The binding site on the OmpA domain protein transmembrane region-containing protein poses a problem of mixed chemistry. Its strands and loops set aromatic and aliphatic side chains among carboxylates, hydroxyls and accessible backbone groups, so a binder must cover nonpolar surface without leaving polar groups stripped of water and unpaired.

The target sequence is: MRTLFAITLLVFTASTQASWLEGKMMGVHVGQISYDTDGLYDDYRFDDRASSWGLYTAAPVNDWLDLEVHYNYLGGYEIKDSVFHYWKDRFHSLTTTARFHTHLTPQWSIYARAGFGVVLLDQQAIIWEGGSRLDTASGGGDIHLGAGLAWQFHSKLALTLDYQLHSFLMESGYSDYLQTLSGFNAGLRYTF

The starting design, a helical minibinder of 91 residues, is: QSHYEKFSKKMYAQKAHLADHAIKELKKGPPSEELKRYLEKFEEFLDSLKELLALAKKEKKDSPKLRAAFERVEKTTEALVKEQEKLKAAQ

Folding the sequences together gives this model.
């Protein structure tokens, strides 16, 4: 009973929103990324690959340009260190992007993205085996580039595959640094 | 030697941030002589990281001052780990 009412209300709400949402888009994506390492991680058991996912909304500006807002969970990496038995870095980003696209056919398009935003680094560590857990955060800027292709296999649905690149301009309080990552995304885009 | 050839400002900056937070959190706990000694070594470790990062902004990659700063970080790391092992044994 309550589930049927919830579904009915959701459908009604979507119907009343459709006219001003027409042409706008939303999407989700998943991917695998690699973090740039600088050699100091060679002494640790370290996995610099992570799973990523994200979601976005987009609005067309014209026939070749979309304006997008993306939330990305960009995974992270784990480090074992002599002082910190275990620490894990996880990155979250929120970006505004411009997506430049052109159609090769009615169903196939290629695109490039460029954007910027903010990144939050969420750090978790354990000082020693069985010891205290530490949680802290820091932030910075995010500069994003990407390129890919889309297959519009339905009037409202497209599959996407792209390669992404993020440069995080991090502020640590003691020294600023650059953290980069790259990888592939597969996604699904819905056009209202 | 390979340490200063592969110096990562990123890694030491992250470590200094984490160390500073760790010291602040450890100070919130109940005081003890063991914790006091551990915190002293942790503060020495953090100070060595600060010095290294400051010199890395000013010095050439292979300068004697930068090399000495790396060696100090190694010494403070060893001392801190030694105190950490004492705390683990006391659990």
């Amino acid at each position: 009973m309550r589930t049927l009412f919830a579904i009915t209300l959701l459908v009604f709400t979507a119907s009343t929103q459709a006219s001003w949402l027409e042409g706008k888009m939303m999407g989700v994506h998943v991917g695998q990324i690699s973090y740039d390492t600088d050699g100091l991680y060679d002494d640790y058991r370290f996995d610099d690959r992570a799973s990523s996912w994200g979601l976005y909304t987009a609005a067309p500006v014209n026939d070749w340009l979309d304006l997008e807002v993306h939330y990305n969970y960009l995974g992270g990496y784990e480090i074992k260190d002599s002082v910190f038995h275990y620490w894990k870095d996880r990155f979250h980003s929120l970006t505004t992007t411009a997506r430049f696209h052109t159609h090769l056919t009615p169903q196939w398009s290629i695109y490039a993205r460029a954007g910027f935003g903010v990144v939050l680094l969420d750090q978790q560590a354990i000082i020693w085996e069985g010891g205290s857990r530490l949680d802290t955060a820091s932030g910075g800027g995010d500069i994003h580039l990407g390129a890919g292709l889309a297959w519009q296999f339905h009037s409202k649905l497209a599959l996407t595959l792209d390669y992404q690149l993020h440069s995080f301009l991090m502020e640590s309080g003691y020294s600023d640094y650059l953290q980069t990552l790259s990888g592939f995304n597969a996604g699904l885009r819905y056009t209202f | 030697q390979s340490h200063y050839e592969k110096f990562s400002k990123k890694m030491y900056a992250q470590k200094a941030h984490l160390a500073d937070h760790a010291i602040k959190e450890l100070k919130k706990g109940p005081p003890s002589e063991e914790l006091k000694r551990y915190l002293e070594k942790f503060e020495e470790f953090l100070d060595s990281l600060k010095e290294l990062l400051a010199l890395a902004k000013k010095e050439k990659k292979d300068s004697p001052k930068l090399r000495a700063a790396f060696e100090r970080v190694e010494k403070t790391t060893e001392a801190l780990v030694k105190e950490q092992e004492k705390l683990k044994a006391a659990q």

All structures and binding effects here are computed rather than measured, and may be mistaken. In the starting model, binder helix 2 supplies most of the interface, while helices 3 and 4 meet the target's loops. Each candidate is made from, and compared with, the best design so far, called the reference. Residues belong to the binder unless assigned to the target.

The first candidate carries A22I in helix 2, where alanine rests against the target's Leu134. Versus the reference, it is predicted to bind worse. Isoleucine also reaches the target's Phe84 and Ile127, but Glu25 leaves target Leu134, and Lys10 loses its hydrogen bond to target Gln179. The branched side chain may be too bulky to let the helix settle, and Ala22 stays.

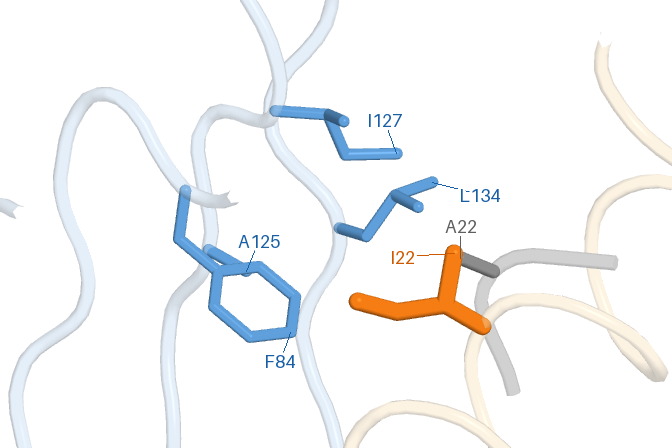
A22I, with the old side chain in gray, the new one in orange, and target residues Phe84, Ile127 and Leu134 in blue. Throughout, dashed lines are the polar contacts of just the one model drawn; some don't hold up in repeat predictions, and the text doesn't count them.

E25D shortens a helix 2 glutamate that also lies on the target's Leu134. On the predicted evidence, this is a non-event for binding. Aspartate keeps both the charge and the contact, suggesting that the extra methylene matters little. The reference is unchanged.

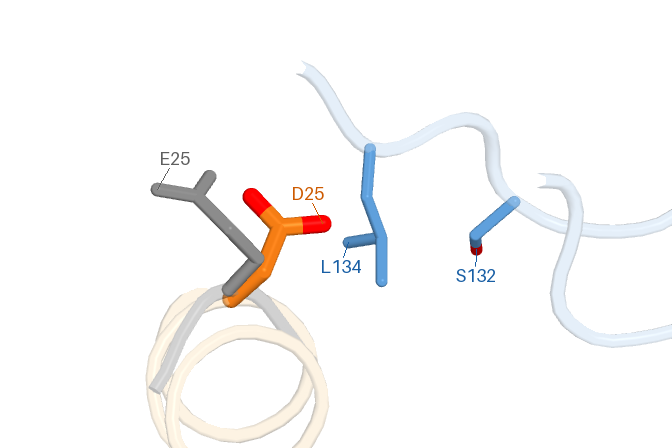
E25D beside target residues Ser132 and Leu134.

K15N and A19V alter helix 2 together. Lys15 forms a salt bridge with the target's Asp81 and leans on its Trp87, while Ala19 only grazes its Phe84. As a result of the pair, much predicted affinity is lost, and no reliable bound arrangement emerges. Removal of the salt bridge or crowding by valine could be responsible, and neither substitution is kept.

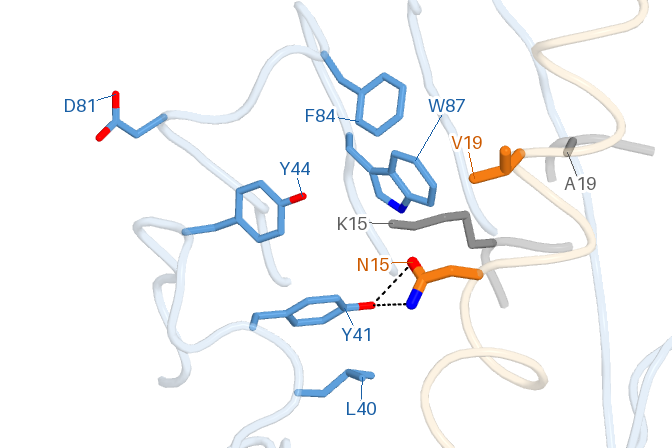
K15N and A19V with target residues Asp81, Phe84 and Trp87.

H21A removes a helix 2 imidazole that hydrogen bonds to the backbone of the target's Asp135 and touches its Thr136. Compared with the reference, the candidate is predicted to bind better. Alanine itself hardly reaches the target, but Ala22, Tyr38 and Phe42 all gain contact with target Ile127, although Met11 and His17 give up some interactions. A smaller residue plausibly lets the binder close on that loop. This candidate becomes the reference.

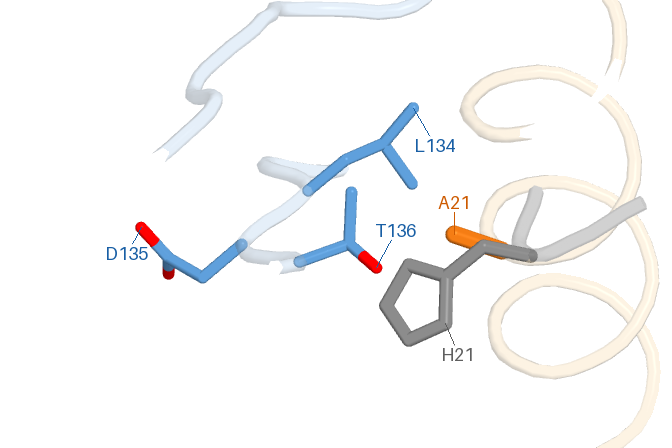
H21A opposite target residues Leu134, Asp135 and Thr136.

The next candidate combines H17R in helix 2 with L46H in helix 3. His17 hydrogen bonds to the target's Thr136 and Ala137 backbone, and Leu46 lies against its Tyr174. As I read the prediction, the pair is a gain for binding. Arg17 bridges the backbones of target Ala137 and Ser172, and His46 hydrogen bonds to target Tyr174, which Asp20 releases. Arginine's reach and multiple donors may suit these separated backbone groups, though the credit cannot be divided. Both substitutions are carried forward.

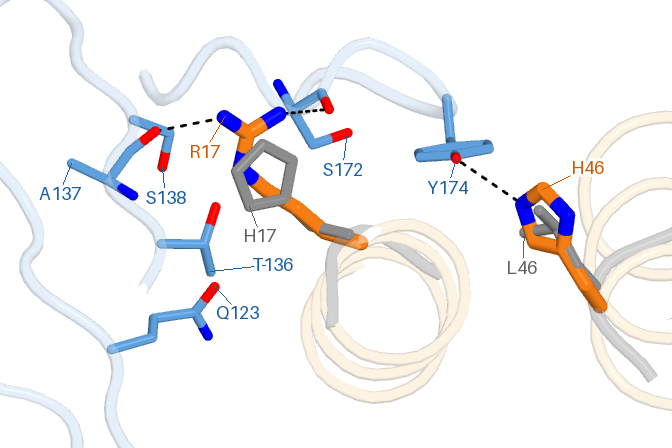
H17R and L46H among target residues Thr136, Ala137, Ser172 and Tyr174.

L87F replaces a helix 4 leucine resting on the target's Trp128. With this substitution, predicted affinity is neither gained nor lost to any clear degree. Phenylalanine meets the same indole, apparently offering little that leucine does not, and Leu87 remains.

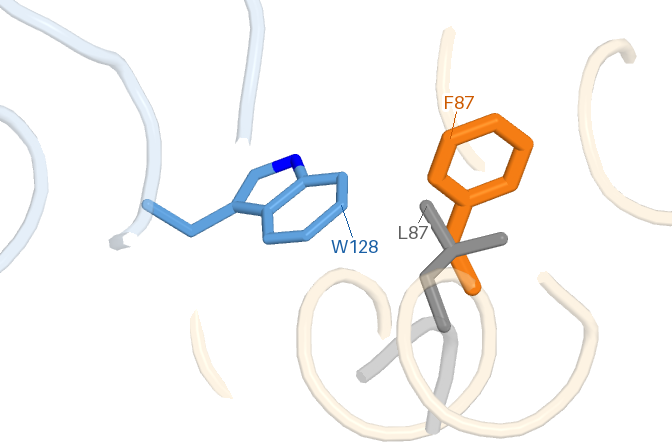
L87F beside target residue Trp128.

K15Y and H46F place aromatic side chains in helices 2 and 3. In the current reference, Lys15 pairs with the target's Asp81, hydrogen bonds to its Tyr44 and touches its Trp87, while His46 bonds to its Tyr174. Versus the reference, the candidate is expected to bind far worse. The complex cannot be modelled with confidence, so the loss of these polar interactions is only a possible explanation. Both substitutions are dropped.

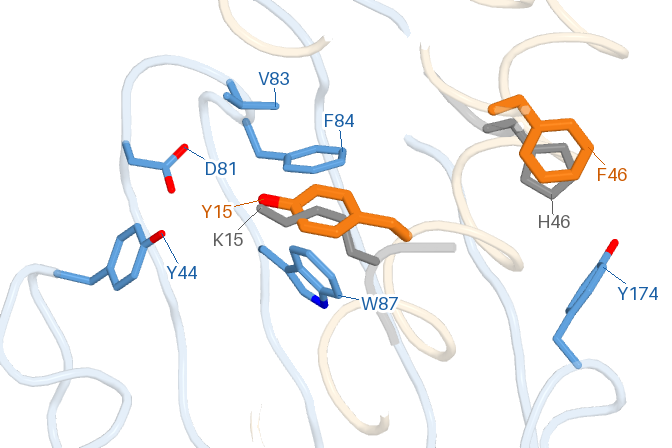
K15Y and H46F with target residues Tyr44, Asp81, Trp87 and Tyr174.

K15L changes the same lysine, accompanied by T77Y in helix 4, where threonine brushes the target's Ser82 and Val83. I take the computed result as a loss for binding. Leu15 nestles among target Val83, Phe84 and Trp87, and Tyr77 meets that valine too, but the salt bridge is gone, as is the hydrogen bond from Gln14 to target Tyr177. Added nonpolar contact seems not to compensate, although the tyrosine may carry its own cost. The reference stands.

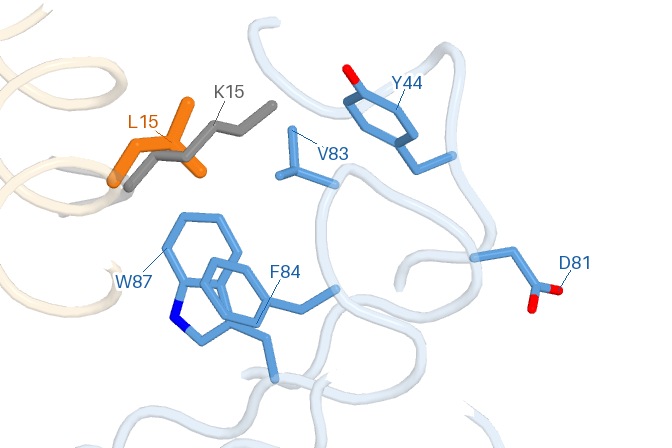
K15L among target residues Asp81, Val83, Phe84 and Trp87.

A16V enlarges a helix 2 residue touching the target's Tyr174, while L80V shortens a helix 4 residue touching its Val83. As a result of these substitutions, predicted affinity is gained. Each valine keeps its predecessor's partner. Ala13 now meets target Ser175 and Gln84 bonds to the backbone of target Val83, while His46 parts from target Tyr174. The size changes may improve how the helices sit, but neither is tested alone. Both enter the reference.

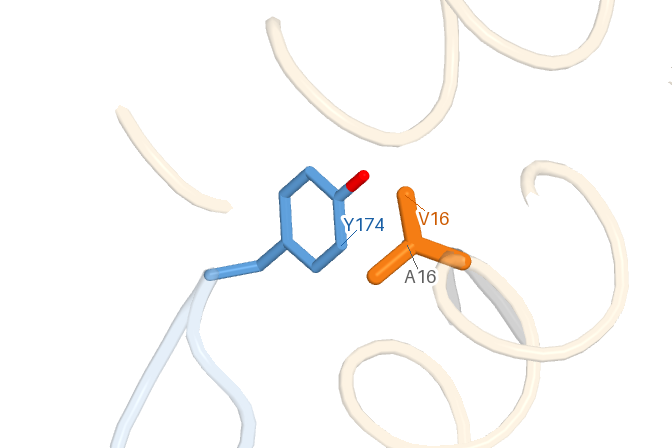
A16V beside target residue Tyr174.

R17F and A21H come together in helix 2. Arg17 hydrogen bonds to the target's Thr136 and the backbones of its Ala137 and Ser172, whereas Ala21 only skims the nearby strand. Against the reference, this candidate is modelled as binding worse. Both new rings touch target Thr136, and Phe17 also meets target Ser138, but a phenyl group cannot replace arginine's hydrogen bonds. Renewed bulk at position 21 may contribute as well, and the pair is set aside.

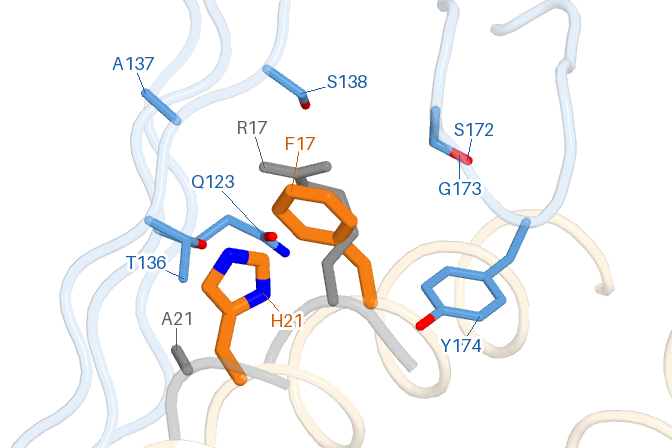
R17F and A21H with target residues Thr136, Ala137, Ser138 and Ser172.

K15P is paired with Q84T. Lys15 holds the salt bridge to the target's Asp81, and Gln84, in helix 4, bonds to the backbones of its Val83 and Ile127. The prediction amounts to a large loss for binding. Proline retains only the contact with target Trp87, and threonine scarcely reaches target Trp128. Both positions lose their polar attachments, and proline probably strains helix 2 besides. Neither is retained.

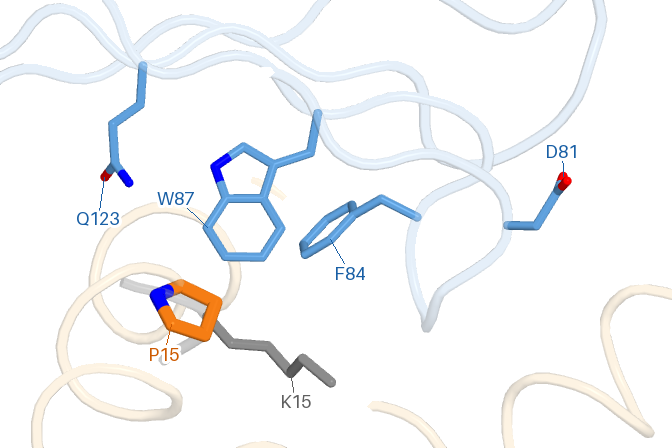
K15P with target residues Asp81, Phe84 and Trp87.

R17H and A21H restore the starting histidines, replacing the backbone-bridging arginine and the lightly engaged alanine. In consequence, computed affinity is lost. His17 bonds to the target's Thr136 and Ala137 but misses its Ser172, while His21 regains the backbone of target Asp135. Ser8 and Met11 both leave target Leu40. The result fits a preference for reach at position 17 and small size at 21, so Arg17 and Ala21 stay.

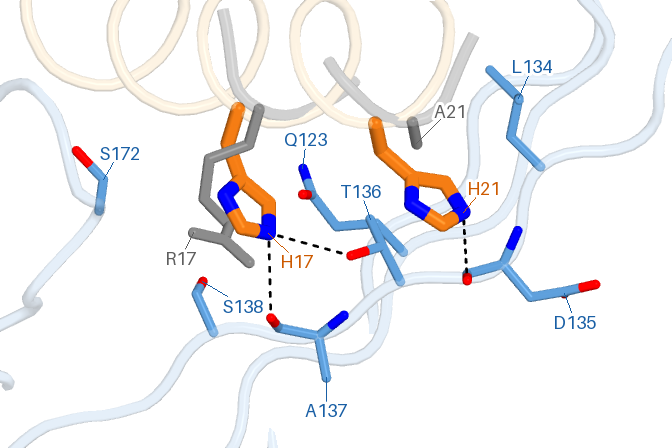
R17H and A21H with target residues Asp135, Thr136, Ala137 and Ser172.

K10M and D20S remove opposite charges from helix 2. Lys10 bonds to the backbone of the target's Asp36 and lies along its Leu40 and Tyr177, while Asp20 makes glancing contact with its Tyr174. Versus the reference, the candidate is predicted to bind worse. Methionine shifts to target Tyr77 and Gln179, and serine finds no stable partner. Loss of the lysine's hydrogen bond is a plausible cause, and the candidate is not adopted.

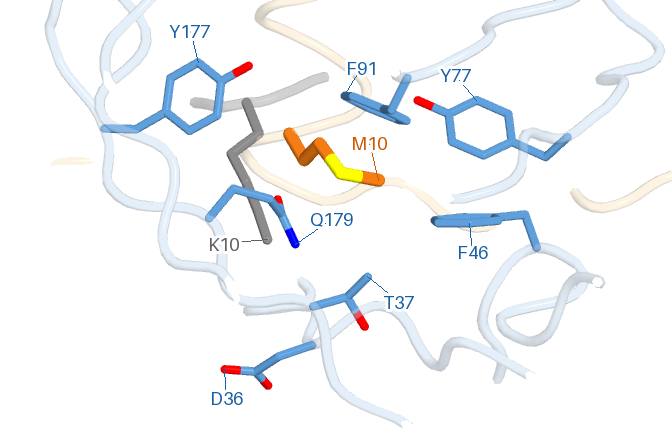
K10M with target residues Asp36, Tyr77, Tyr177 and Gln179.

K10M recurs with E25A, which trims the glutamate lying on the target's Leu134. To my reading, this is a predicted loss for binding. Met10 touches target Tyr177 and Gln179 without the backbone bond, and Ala25 nearly loses touch with the target. The shared substitution casts suspicion on K10M without isolating it. The reference is kept.

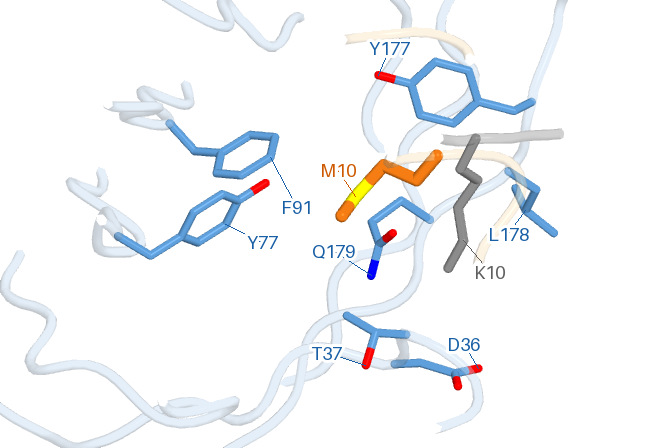
K10M near target residues Asp36, Tyr177, Leu178 and Gln179.

F42L and Q84F affect neighbouring parts of the site. Phe42, in helix 3, covers the target's Val83, Phe84 and Ile127, and Gln84 bonds to the backbone of those same loops. Through these substitutions, a great deal of predicted affinity is lost. Leu42 only grazes target Val83, while Phe84 of the binder lies on target Trp128 and Glu129 without the former hydrogen bonds. Either change could loosen the hold on the loops, and both are discarded.

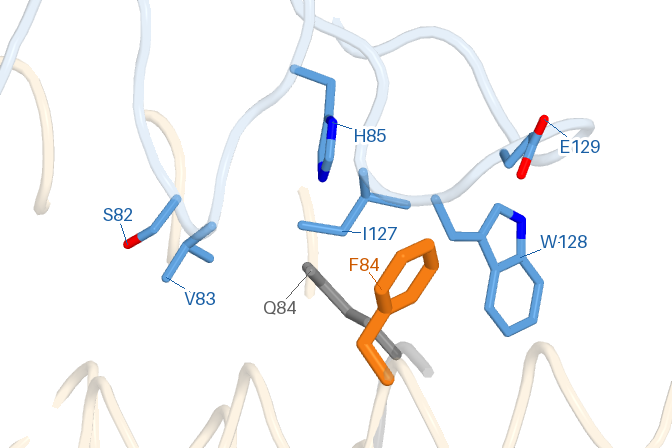
Q84F with target residues Val83, Ile127, Trp128 and Glu129.

K9N changes a helix 2 lysine touching the target's Ser175, and T77W enlarges the threonine at the edge of its Ser82 and Val83. Relative to the reference, the candidate is expected to bind far worse. Asn9 hydrogen bonds to target Ser175 and the Asp176 backbone, and Trp77 contacts target Asp81, Val83 and Phe84. These gains do not explain the result. The indole may displace the binder, since Met11, Ala13 and Arg17 all lose contacts. Neither substitution is kept.

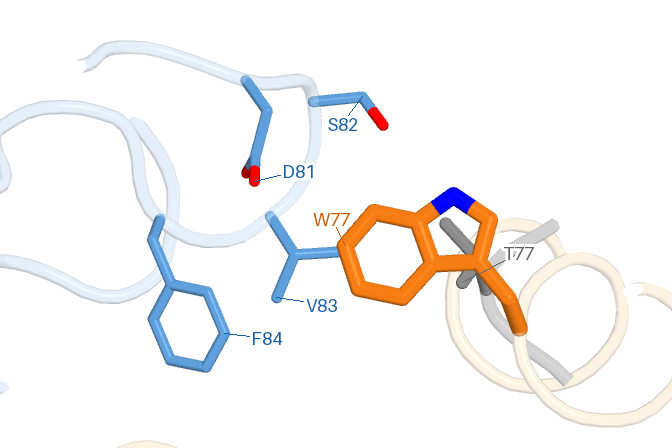
T77W among target residues Asp81, Ser82, Val83 and Phe84.

L87W revisits the leucine on the target's Trp128. As computed, it makes no appreciable difference to binding. Tryptophan keeps the same partner and other contacts are unchanged, suggesting that leucine already supplies enough nonpolar surface. Leu87 is retained.

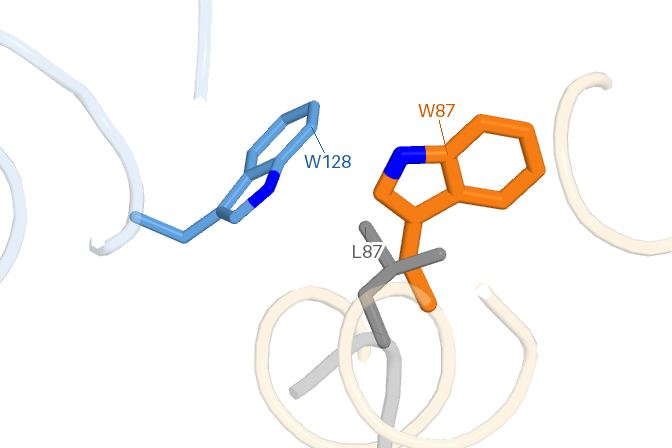
L87W beside target residue Trp128.

A22D puts a carboxylate where alanine meets the target's Ile127 and Leu134. As a result, predicted affinity falls sharply. Aspartate keeps those neighbours, but Leu26 and Tyr38 leave target Ile127, and Phe42 leaves target Phe84. Desolvating a charge against aliphatic side chains is probably costly, and the substitution is rejected.

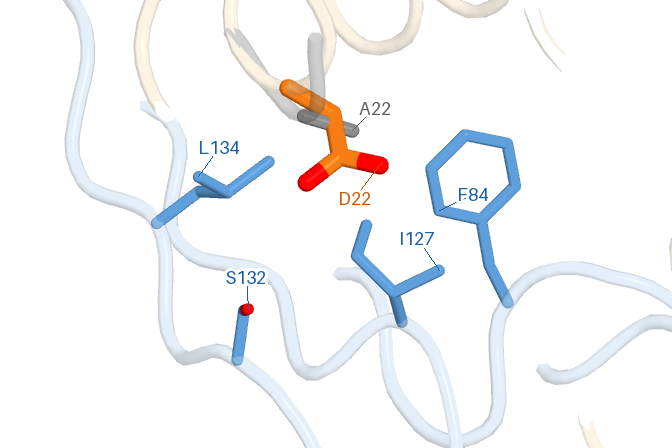
A22D with target residues Phe84, Ile127 and Leu134.

The best design overall carries A16V, H17R, H21A, L46H and L80V. It is predicted to bind far better than the starting design, with a confidently modelled interface.

Its sequence is: QSHYEKFSKKMYAQKVRLADAAIKELKKGPPSEELKRYLEKFEEFHDSLKELLALAKKEKKDSPKLRAAFERVEKTTEAVVKEQEKLKAAQ

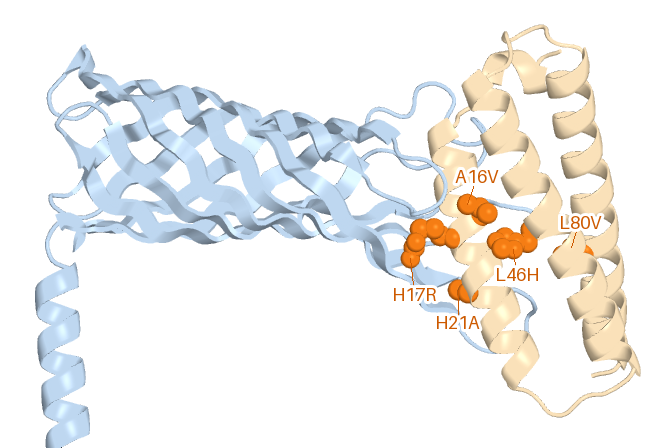
The whole final complex, with the target in pale blue, the binder in pale orange, and side chains that differ from the start as orange spheres.

The predictions favor long hydrogen-bond donors along helix 2: Lys10 at the backbone of target Asp36, Lys15 beside target Asp81 and Trp87, and Arg17 spanning the backbones of target Ala137 and Ser172. They also favor an aromatic Phe42 and a backbone-bonding Gln84 at the target's Val83 and Ile127 loops. All of these assignments rest on paired substitutions, as does the support for valines at 16 and 80 and for His46, which ends without a steady target contact. Gln14 and Leu18 sit against target Trp87 but remain untested.

Single substitutions point more directly to alanine at positions 21 and 22, near the target's Leu134, whereas position 25 accepts either acidic residue and position 87 accepts leucine or an aromatic ring. The predictions discourage bulk or negative charge at 22 and, less directly, large aromatics at 77 or removal of the polar anchors. They favor side chains that let the whole interface seat closely over those that merely add local contacts.